# Shaping a minibinder against a Solitalea DUF4890 protein

An arginine on one of the target's helices lies amid acidic, polar and hydrophobic side chains of the starting binder. It belongs to a DUF4890 domain-containing protein from Solitalea, at a site rich in methionines and basic residues.

Target sequence: MKKLIMAVAALLITVAAYSQERTPRGAEERASMQTQKMTKSLSLTDDQQKKVQDINLMYAKKVDELREANAGDREAMFNGLKKIDGEKDAALKVVLSEKQMADYETLKKERMDKMKDQMKERKGYKNTPNKKDTV

Starting minibinder, 81 residues in three helices: SAEIIDKAFDEGFDILADAIQAGADEDEFDKLLNEVEEEAEKALEKAIKEGDLDEEVLQKIYDENLDKLYAKIEALLLALQ

Predicted complex (target, then binder):
């Protein structure tokens, strides 16, 4: 029985690797990483952790579907991601306490602001508008 | 060929987008962006070495892809704000 179960698991892994080009890191890995961070930062209970994992996985898959459907369409991507993010936050509100949800939103905004600052720094390097260096 | 460069940037965007959705912080994001650019540079070097297109054409394709990557990531960060 154990040998057959392990053989089936190995076959499933091989088929997944063979089917590859869906996402680089798989929705399950992305959801697990986020759930782990949220568990720590929000002090999730075991029950909350399971529900948050299900939510994170569902919306990771929806982002994959959106990207596949709208490659190269910046406005469709923008609107779709905003919609997915709003739906995910609504689902999280059902699971998280009011305090946990407020903390989640604060941490998310802080993270996004820092990444935006990093993009501006990198863009400034590339676009080097050296007005002081030009006459 | 040029296709190897395009593919490297498509995969790079997926990695960055996935990390942002997974809750990557600014340090994880910066590290991943460096890795994406390094892999894209390797793809450019490989395309040049294959020799089926001019170096200047391949460099232009690389530069256009890099600009598109930055624009797509900026759009993603704005959408999730």
């Amino acid at each position: 029985m154990k040998k057959l179960i392990m053989a089936v698991a190995a076959l499933l892994i091989t088929v997944a690797a063979y089917s590859q080009e869906r996402t680089p890191r798989g929705a399950e890995e992305r959801a697990s990483m986020q759930t782990q961070k949220m568990t720590k930062s929000l002090s999730l209970t075991d029950d909350q952790q399971k529900k948050v994992q299900d939510i994170n996985l569902m919306y990771a898959k929806k982002v994959d579907e959106l990207r596949e459907a709208n490659a190269g369409d910046r406005e469709a991507m923008f609107n779709g991601l905003k919609k997915i993010d709003g739906e995910k936050d609504a689902a999280l509100k059902v699971v998280l306490s009011e305090k946990q949800m407020a903390d989640y939103e604060t941490l998310k905004k802080e993270r996004m602001d820092k990444m935006k600052d990093q993009m501006k720094e990198r863009k400034g390097y590339k676009n080097t508008p050296n007005k002081k260096d030009t006459v | 060929s040029a296709e190897i460069i395009d593919k490297a940037f498509d995969e790079g965007f997926d990695i960055l987008a996935d990390a942002i959705q997974a809750g990557a912080d600014e340090d994880e994001f910066d590290k991943l962006l460096n890795e994406v650019e390094e892999e894209a540079e390797k793809a450019l070097e490989k395309a040049i070495k294959e020799g089926d297109l001019d170096e200047e054409v391949l460099q232009k394709i690389y530069d256009e892809n890099l600009d598109k990557l930055y624009a797509k990531i900026e759009a993603l960060l704005l959408a999730l704000q």

Every structure here is computed rather than measured, and every verdict on binding is a prediction drawn from a modelled interface. Each step makes one change to the template, meaning the best binder so far.

## 1. Ala22→Ile

What is the predicted net effect on binding when the template takes Ala22→Ile?

Result: No net effect. Both side chains, on binder helix 1, rest against target Arg30. The extra bulk finds no new partner, and although binder Leu33 gains contact with target Met119, alanine stays.

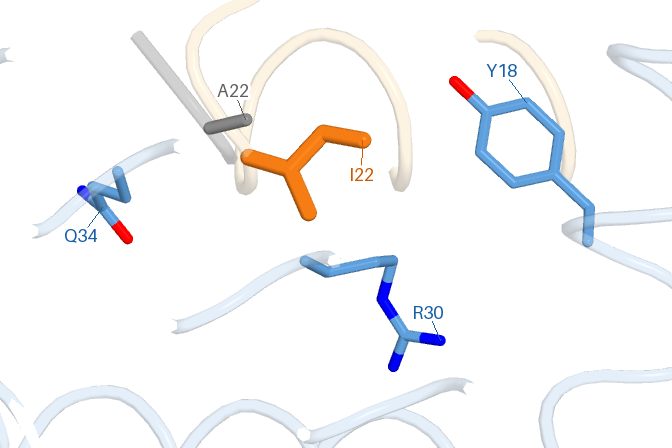
Ala22→Ile near target Arg30 and Gln34, with the old side chain gray, the new one orange and target residues blue. The close-ups each come from a single predicted structure, whose polar contacts are dashed; only those that persist from model to model count as bonds in the text.

## 2. Asp10→Tyr

Is the binder predicted to bind better with Asp10→Tyr?

Result: Yes, better. The helix 1 aspartate has no lasting partner. As the binder repositions, tyrosine lies against target Gly72 and Arg74 and hydrogen-bonds to the glycine's backbone. Its long, hydroxyl-tipped ring probably suits this loop edge. Tyr10 joins the template.

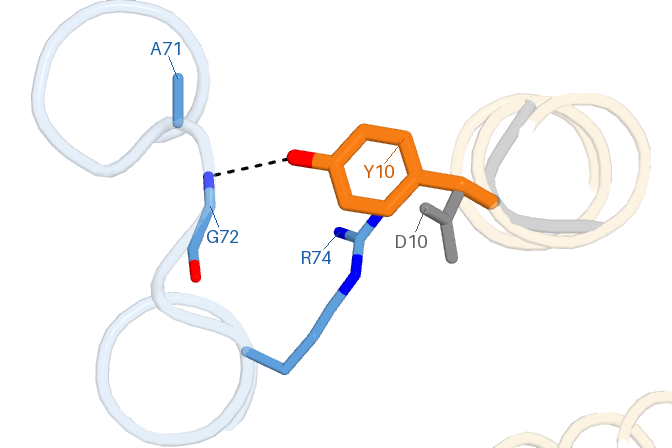
Asp10→Tyr near target Ala71, Gly72 and Arg74, with the old binder overlaid on the new pose.

## 3. Gln21→Tyr

Is predicted binding better after Gln21→Tyr, or not?

Result: It is worse. This helix 1 glutamine touches target Val63 and Leu81 and hydrogen-bonds to the leucine's backbone. Tyrosine adds target Ile84 and Asp85 but loses that bond, and the binder moves, shedding contacts with target Arg30 and Lys126. Those losses seem to outweigh the added surface.

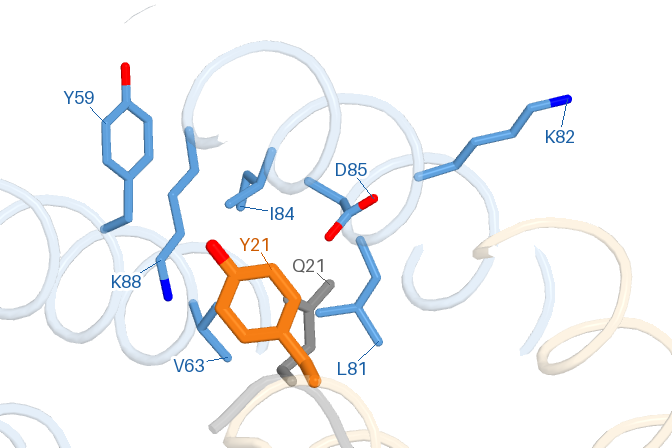
Gln21→Tyr among target Val63, Leu81, Ile84 and Asp85.

## 4. Gln81→Gly

Is the Gln81→Gly variant expected to outperform the template at binding?

Result: No, it underperforms badly. The binder's last residue only grazes target Lys108, Lys109 and Met112, and glycine brushes just the methionine. Binder Leu80 also loses target Met112, and binder Tyr10 loses target Gly72. Flexible glycine may loosen the end of helix 3.

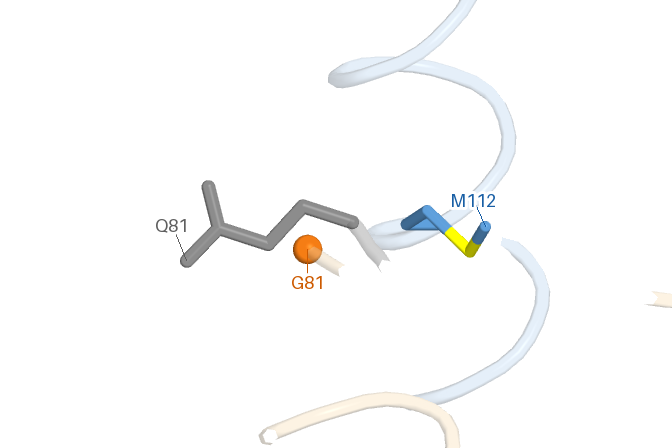
Gln81→Gly beside target Met112.

## 5. Gly23→Thr

Gly23→Thr: good idea or bad idea for binding?

Result: Bad idea; predicted binding drops sharply. Glycine, in the loop after helix 1, skims target Gln34, Lys37 and Arg111. Threonine presses against them, but the binder shifts, its Tyr10 leaving target Gly72 and Arg74 and its Leu76 leaving target Phe78. A branched side chain may not fit this turn.

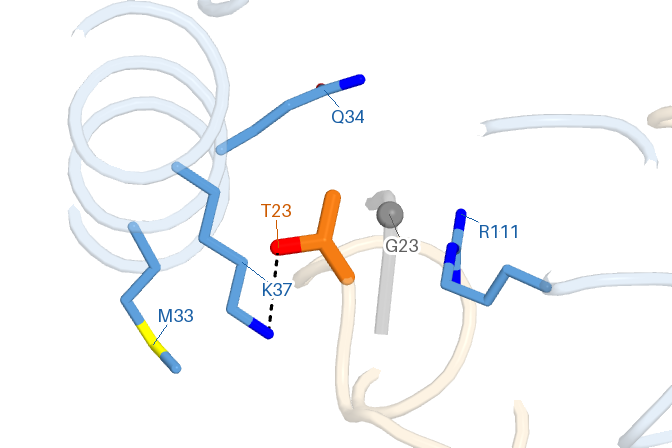
Gly23→Thr near target Gln34, Lys37 and Arg111.

## 6. Gln81→Phe

What does Gln81→Phe do to modelled binding overall?

Result: A large net loss. The ring sits more closely than glutamine against target Lys109 and Met112, yet binder Tyr10 and Leu76 lose the same contacts as in step 5. Since glycine also fares poorly, this terminus may prefer a polar side chain.

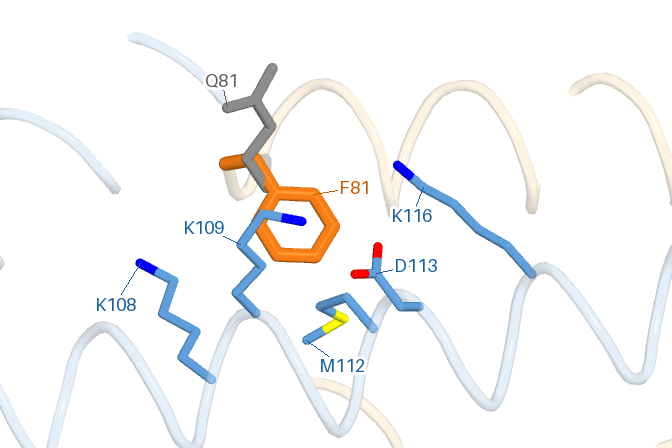
Gln81→Phe near target Lys109, Met112 and Lys116.

## 7. Gly23→Asp

Does Gly23→Asp give better predicted binding?

Result: No, worse. Where glycine makes only light contact, aspartate forms a salt bridge to target Arg111 and a hydrogen bond to target Gln34. However, binder Asp18 and Ala22 no longer rest on target Arg30. Together with step 5, this suggests the turn needs glycine's small size or backbone freedom.

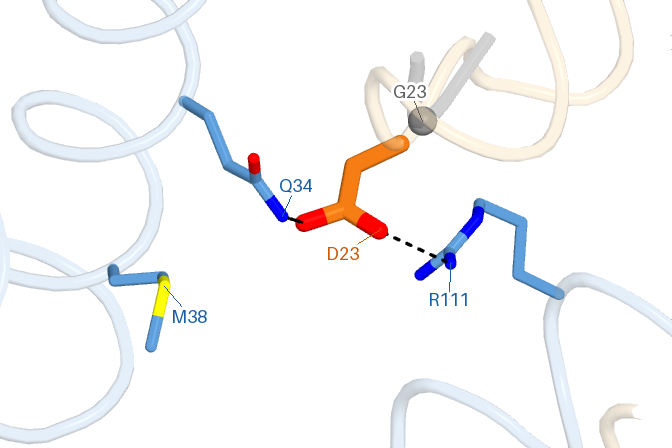
Gly23→Asp near target Gln34, Met38 and Arg111.

## 8. Leu33→Tyr

Is computed binding better after Leu33→Tyr, or not?

Result: Not better, but worse. Both residues, on helix 2, contact target Met119 and Arg122. With tyrosine the binder resettles, its Gln81 gaining target Met112 while its Asp18 loses packing against target Arg30. The ring may be too bulky for a space leucine already fills.

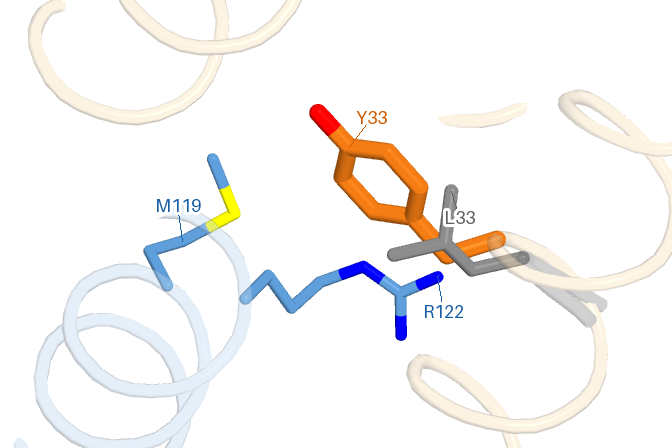
Leu33→Tyr beside target Met119 and Arg122.

## 9. Asp18→Met

Does the Asp18→Met variant outperform the template in predicted binding?

Result: Yes, it outperforms. The helix 1 aspartate forms salt bridges with target Arg30 and Arg67 but sits near the target's negative Asp64. Methionine gives up the bridges and nestles against target Val63, Arg67 and Met77. Hydrophobic contact and relief from repulsion probably repay the loss. Elsewhere, binder Asp14 pairs with target Arg67, binder Tyr70 hydrogen-bonds to target Arg122, and binder Lys72 meets target Phe78. Met18 is carried forward.

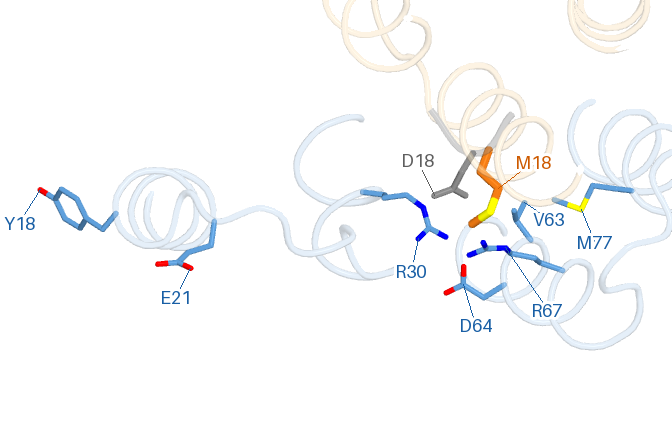
Asp18→Met among target Arg30, Val63, Asp64, Arg67 and Met77.

## 10. Glu26→Tyr

Is Glu26→Tyr a good or a bad idea for binding?

Result: Neither, really; predicted binding holds steady. Glutamate on helix 2 leans on target Lys114, and tyrosine reaches target Gln118 as well. Covering these flexible polar side chains apparently adds little, so Glu26 remains.

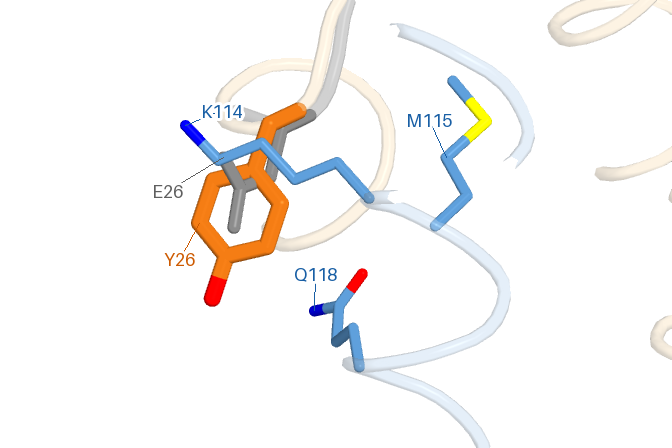
Glu26→Tyr near target Lys114, Met115 and Gln118.

## 11. Ile73→Tyr

What net effect on binding is expected from Ile73→Tyr?

Result: A large loss. Either residue on helix 3 touches target Met119, but with tyrosine the binder's neighbouring Glu74 loses that methionine. A long, polar-tipped ring may crowd this hydrophobic spot, though the contacts hardly explain so steep a fall.

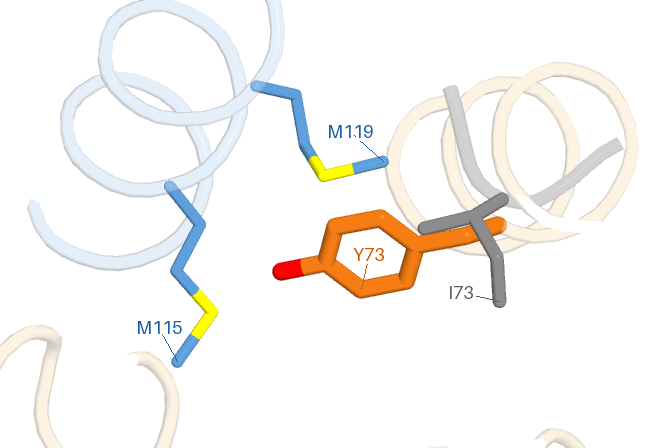
Ile73→Tyr beside target Met115 and Met119.

## 12. Asp14→Asn

Is the target predicted to be bound better with Asp14→Asn?

Result: No, about the same. Asparagine preserves this helix 1 position's contact with target Arg67 and Met77 while dropping the salt bridge to the arginine. The negative charge seems dispensable when the shape is kept. The template retains Asp14.

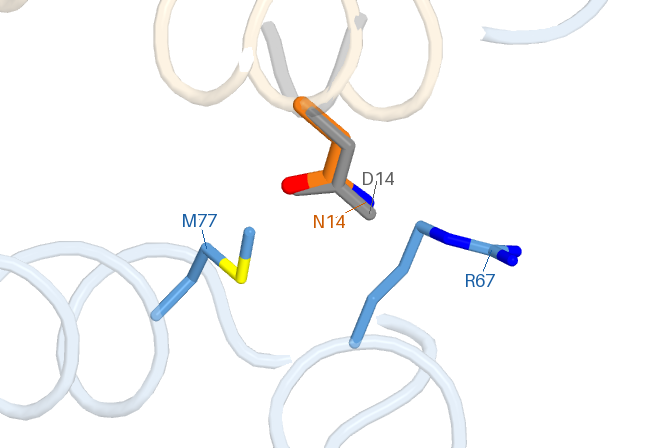
Asp14→Asn beside target Arg67 and Met77.

## 13. Phe29→Leu

Is modelled binding better after Phe29→Leu, or not?

Result: Better, yes. Leucine on helix 2 meets target Met115 and Met119, just as phenylalanine does. Binder Glu26 now also reaches target Met115, and binder Gln81 hydrogen-bonds to target Lys116. The smaller side chain may let the helices settle together more snugly. Leu29 enters the template.

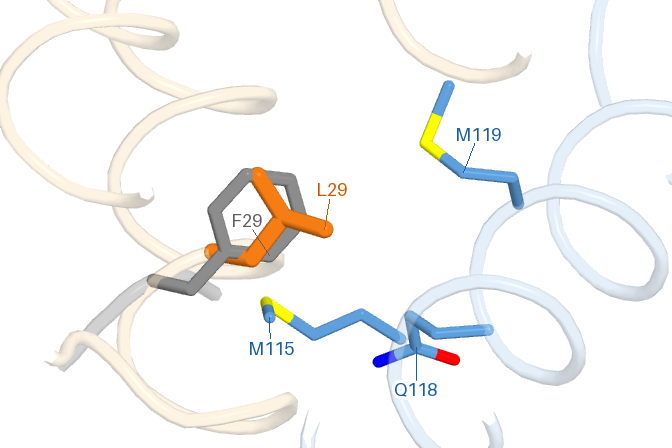
Phe29→Leu near target Met115, Gln118 and Met119.

## 14. Ala71→Asp

Is the Ala71→Asp variant predicted to outperform the template?

Result: No, it falls far short. Neither residue keeps in touch with the target, so direct contacts offer no explanation, although the binder moves. Aspartate favors helices much less than alanine does and may unsettle helix 3.

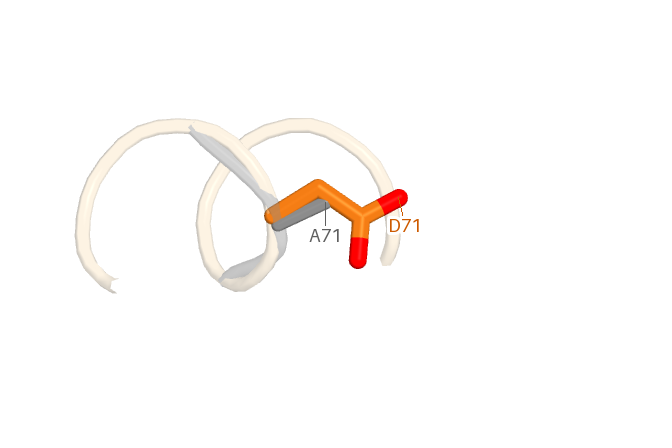
Ala71→Asp with the old binder overlaid on the new pose and no target residue near enough to draw.

## 15. Asn34→Asp

Asn34→Asp: good or bad for binding?

Result: Neither; computed binding stays level. On helix 2, a hydrogen bond to target Arg122 becomes a salt bridge. That arginine already pairs with binder Asp30, so further negative charge may offer little. Asn34 stays.

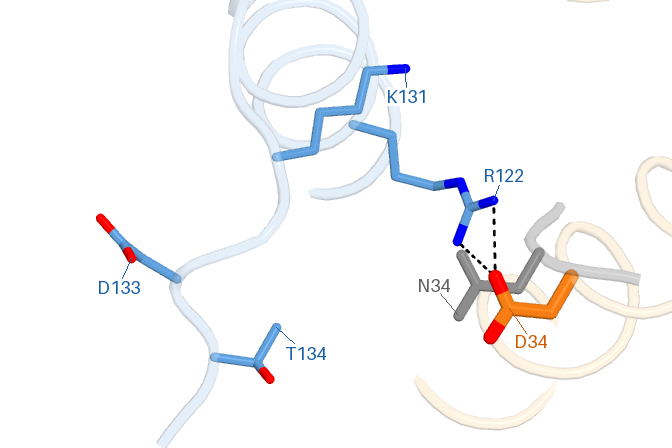
Asn34→Asp near target Arg122, Lys131 and Asp133.

## 16. Asp30→Asn

What is the net effect of Asp30→Asn on predicted binding?

Result: Essentially none. This helix 2 position loses its salt bridge to target Arg122, but asparagine hydrogen-bonds to that arginine and to target Gln118, which both side chains touch. The exchange appears even, and Asp30 is retained.

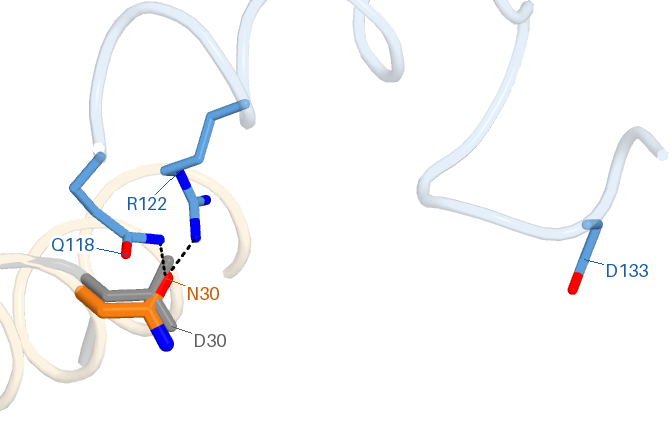
Asp30→Asn near target Gln118 and Arg122.

## 17. Asp14→Arg

Is the binder expected to bind better with Asp14→Arg?

Result: No, far worse. Aspartate lies against target Arg67 and Met77, whereas arginine loses the methionine and sets positive charge beside positive charge. New hydrogen bonds from binder Tyr10 to the target backbone do not compensate. Since neutral asparagine is tolerated, repulsion or bulk is a likelier cause than the missing acid.

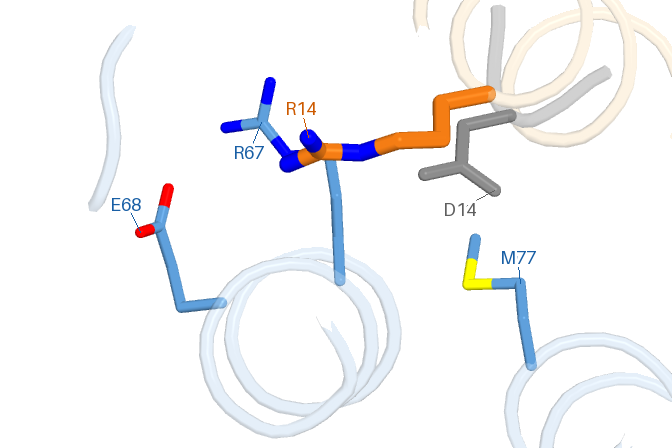
Asp14→Arg near target Arg67, Glu68 and Met77.

## 18. Leu77→Phe

After Leu77→Phe, is predicted binding better or not?

Result: It is much worse. Leucine on helix 3 fits against target Met115 and Lys116. With phenylalanine the binder docks differently, and the ring meets target Arg111, Met112 and Met115. The original arrangement probably lacks room for it.

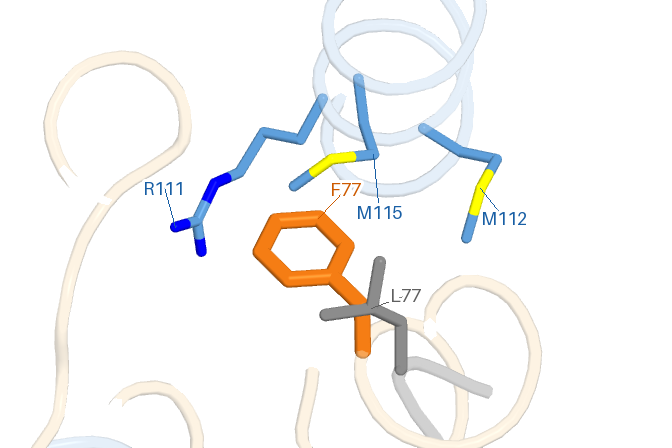
Leu77→Phe near target Arg111, Met112 and Met115, with the old binder overlaid on the new pose.

## 19. Leu78→Ala

Does the Leu78→Ala variant outperform the template in modelled binding?

Result: No, they perform alike. Both residues on helix 3 merely brush target Lys116, so trimming the side chain seems to remove little from the interface. Leu78 stays.

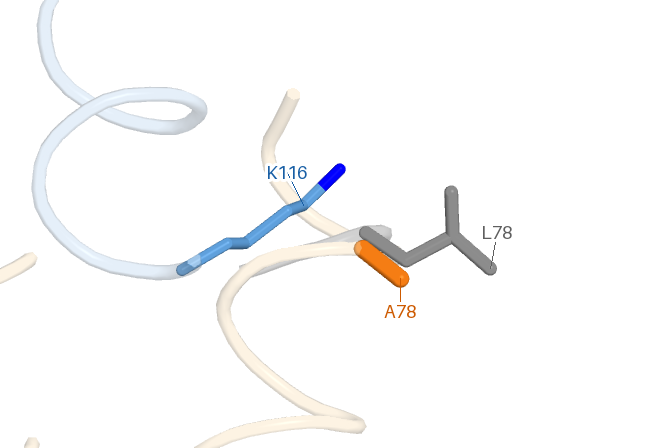
Leu78→Ala beside target Lys116.

## What the target wants

The best design carries Asp10→Tyr + Asp18→Met + Phe29→Leu and is predicted to bind far better than the starting binder.

Final sequence: SAEIIDKAFYEGFDILAMAIQAGADEDELDKLLNEVEEEAEKALEKAIKEGDLDEEVLQKIYDENLDKLYAKIEALLLALQ

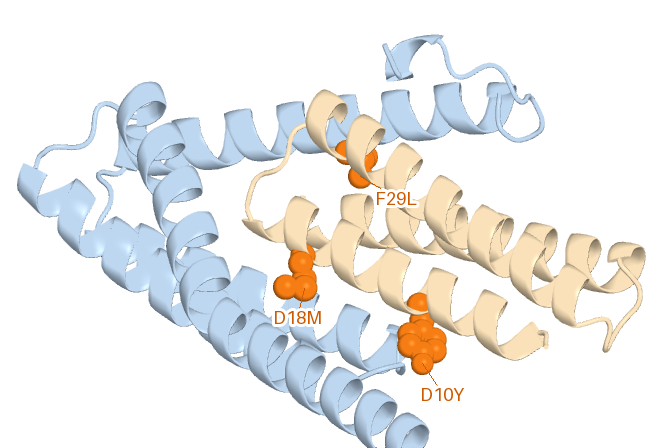
The final complex, with the target pale blue, the binder pale orange and the side chains changed from the start shown as orange spheres.

On binder helix 1, the predictions favor tyrosine at position 10, reaching target Gly72 and Arg74, and methionine over aspartate at 18, against target Val63 and Met77. Position 14 accepts aspartate or asparagine, but arginine there, beside target Arg67, is strongly disfavored.

Around target Met115 and Met119, they favor aliphatic side chains: leucine at binder positions 29, 33 and 77 and isoleucine at 73. At each, the aromatic alternative does worse. The nearby target Arg122, the arginine of the opening, takes polar partners at binder positions 30 and 34, where acid and amide serve about equally.

The predictions also favor keeping the binder's Gly23 in its turn, Ala71 in its helix and glutamines at 21 and 81. Extra bulk at binder positions 22 and 26 brings no computed gain. Above all, they argue against changes that add local contacts at the expense of the fit across the rest of the interface.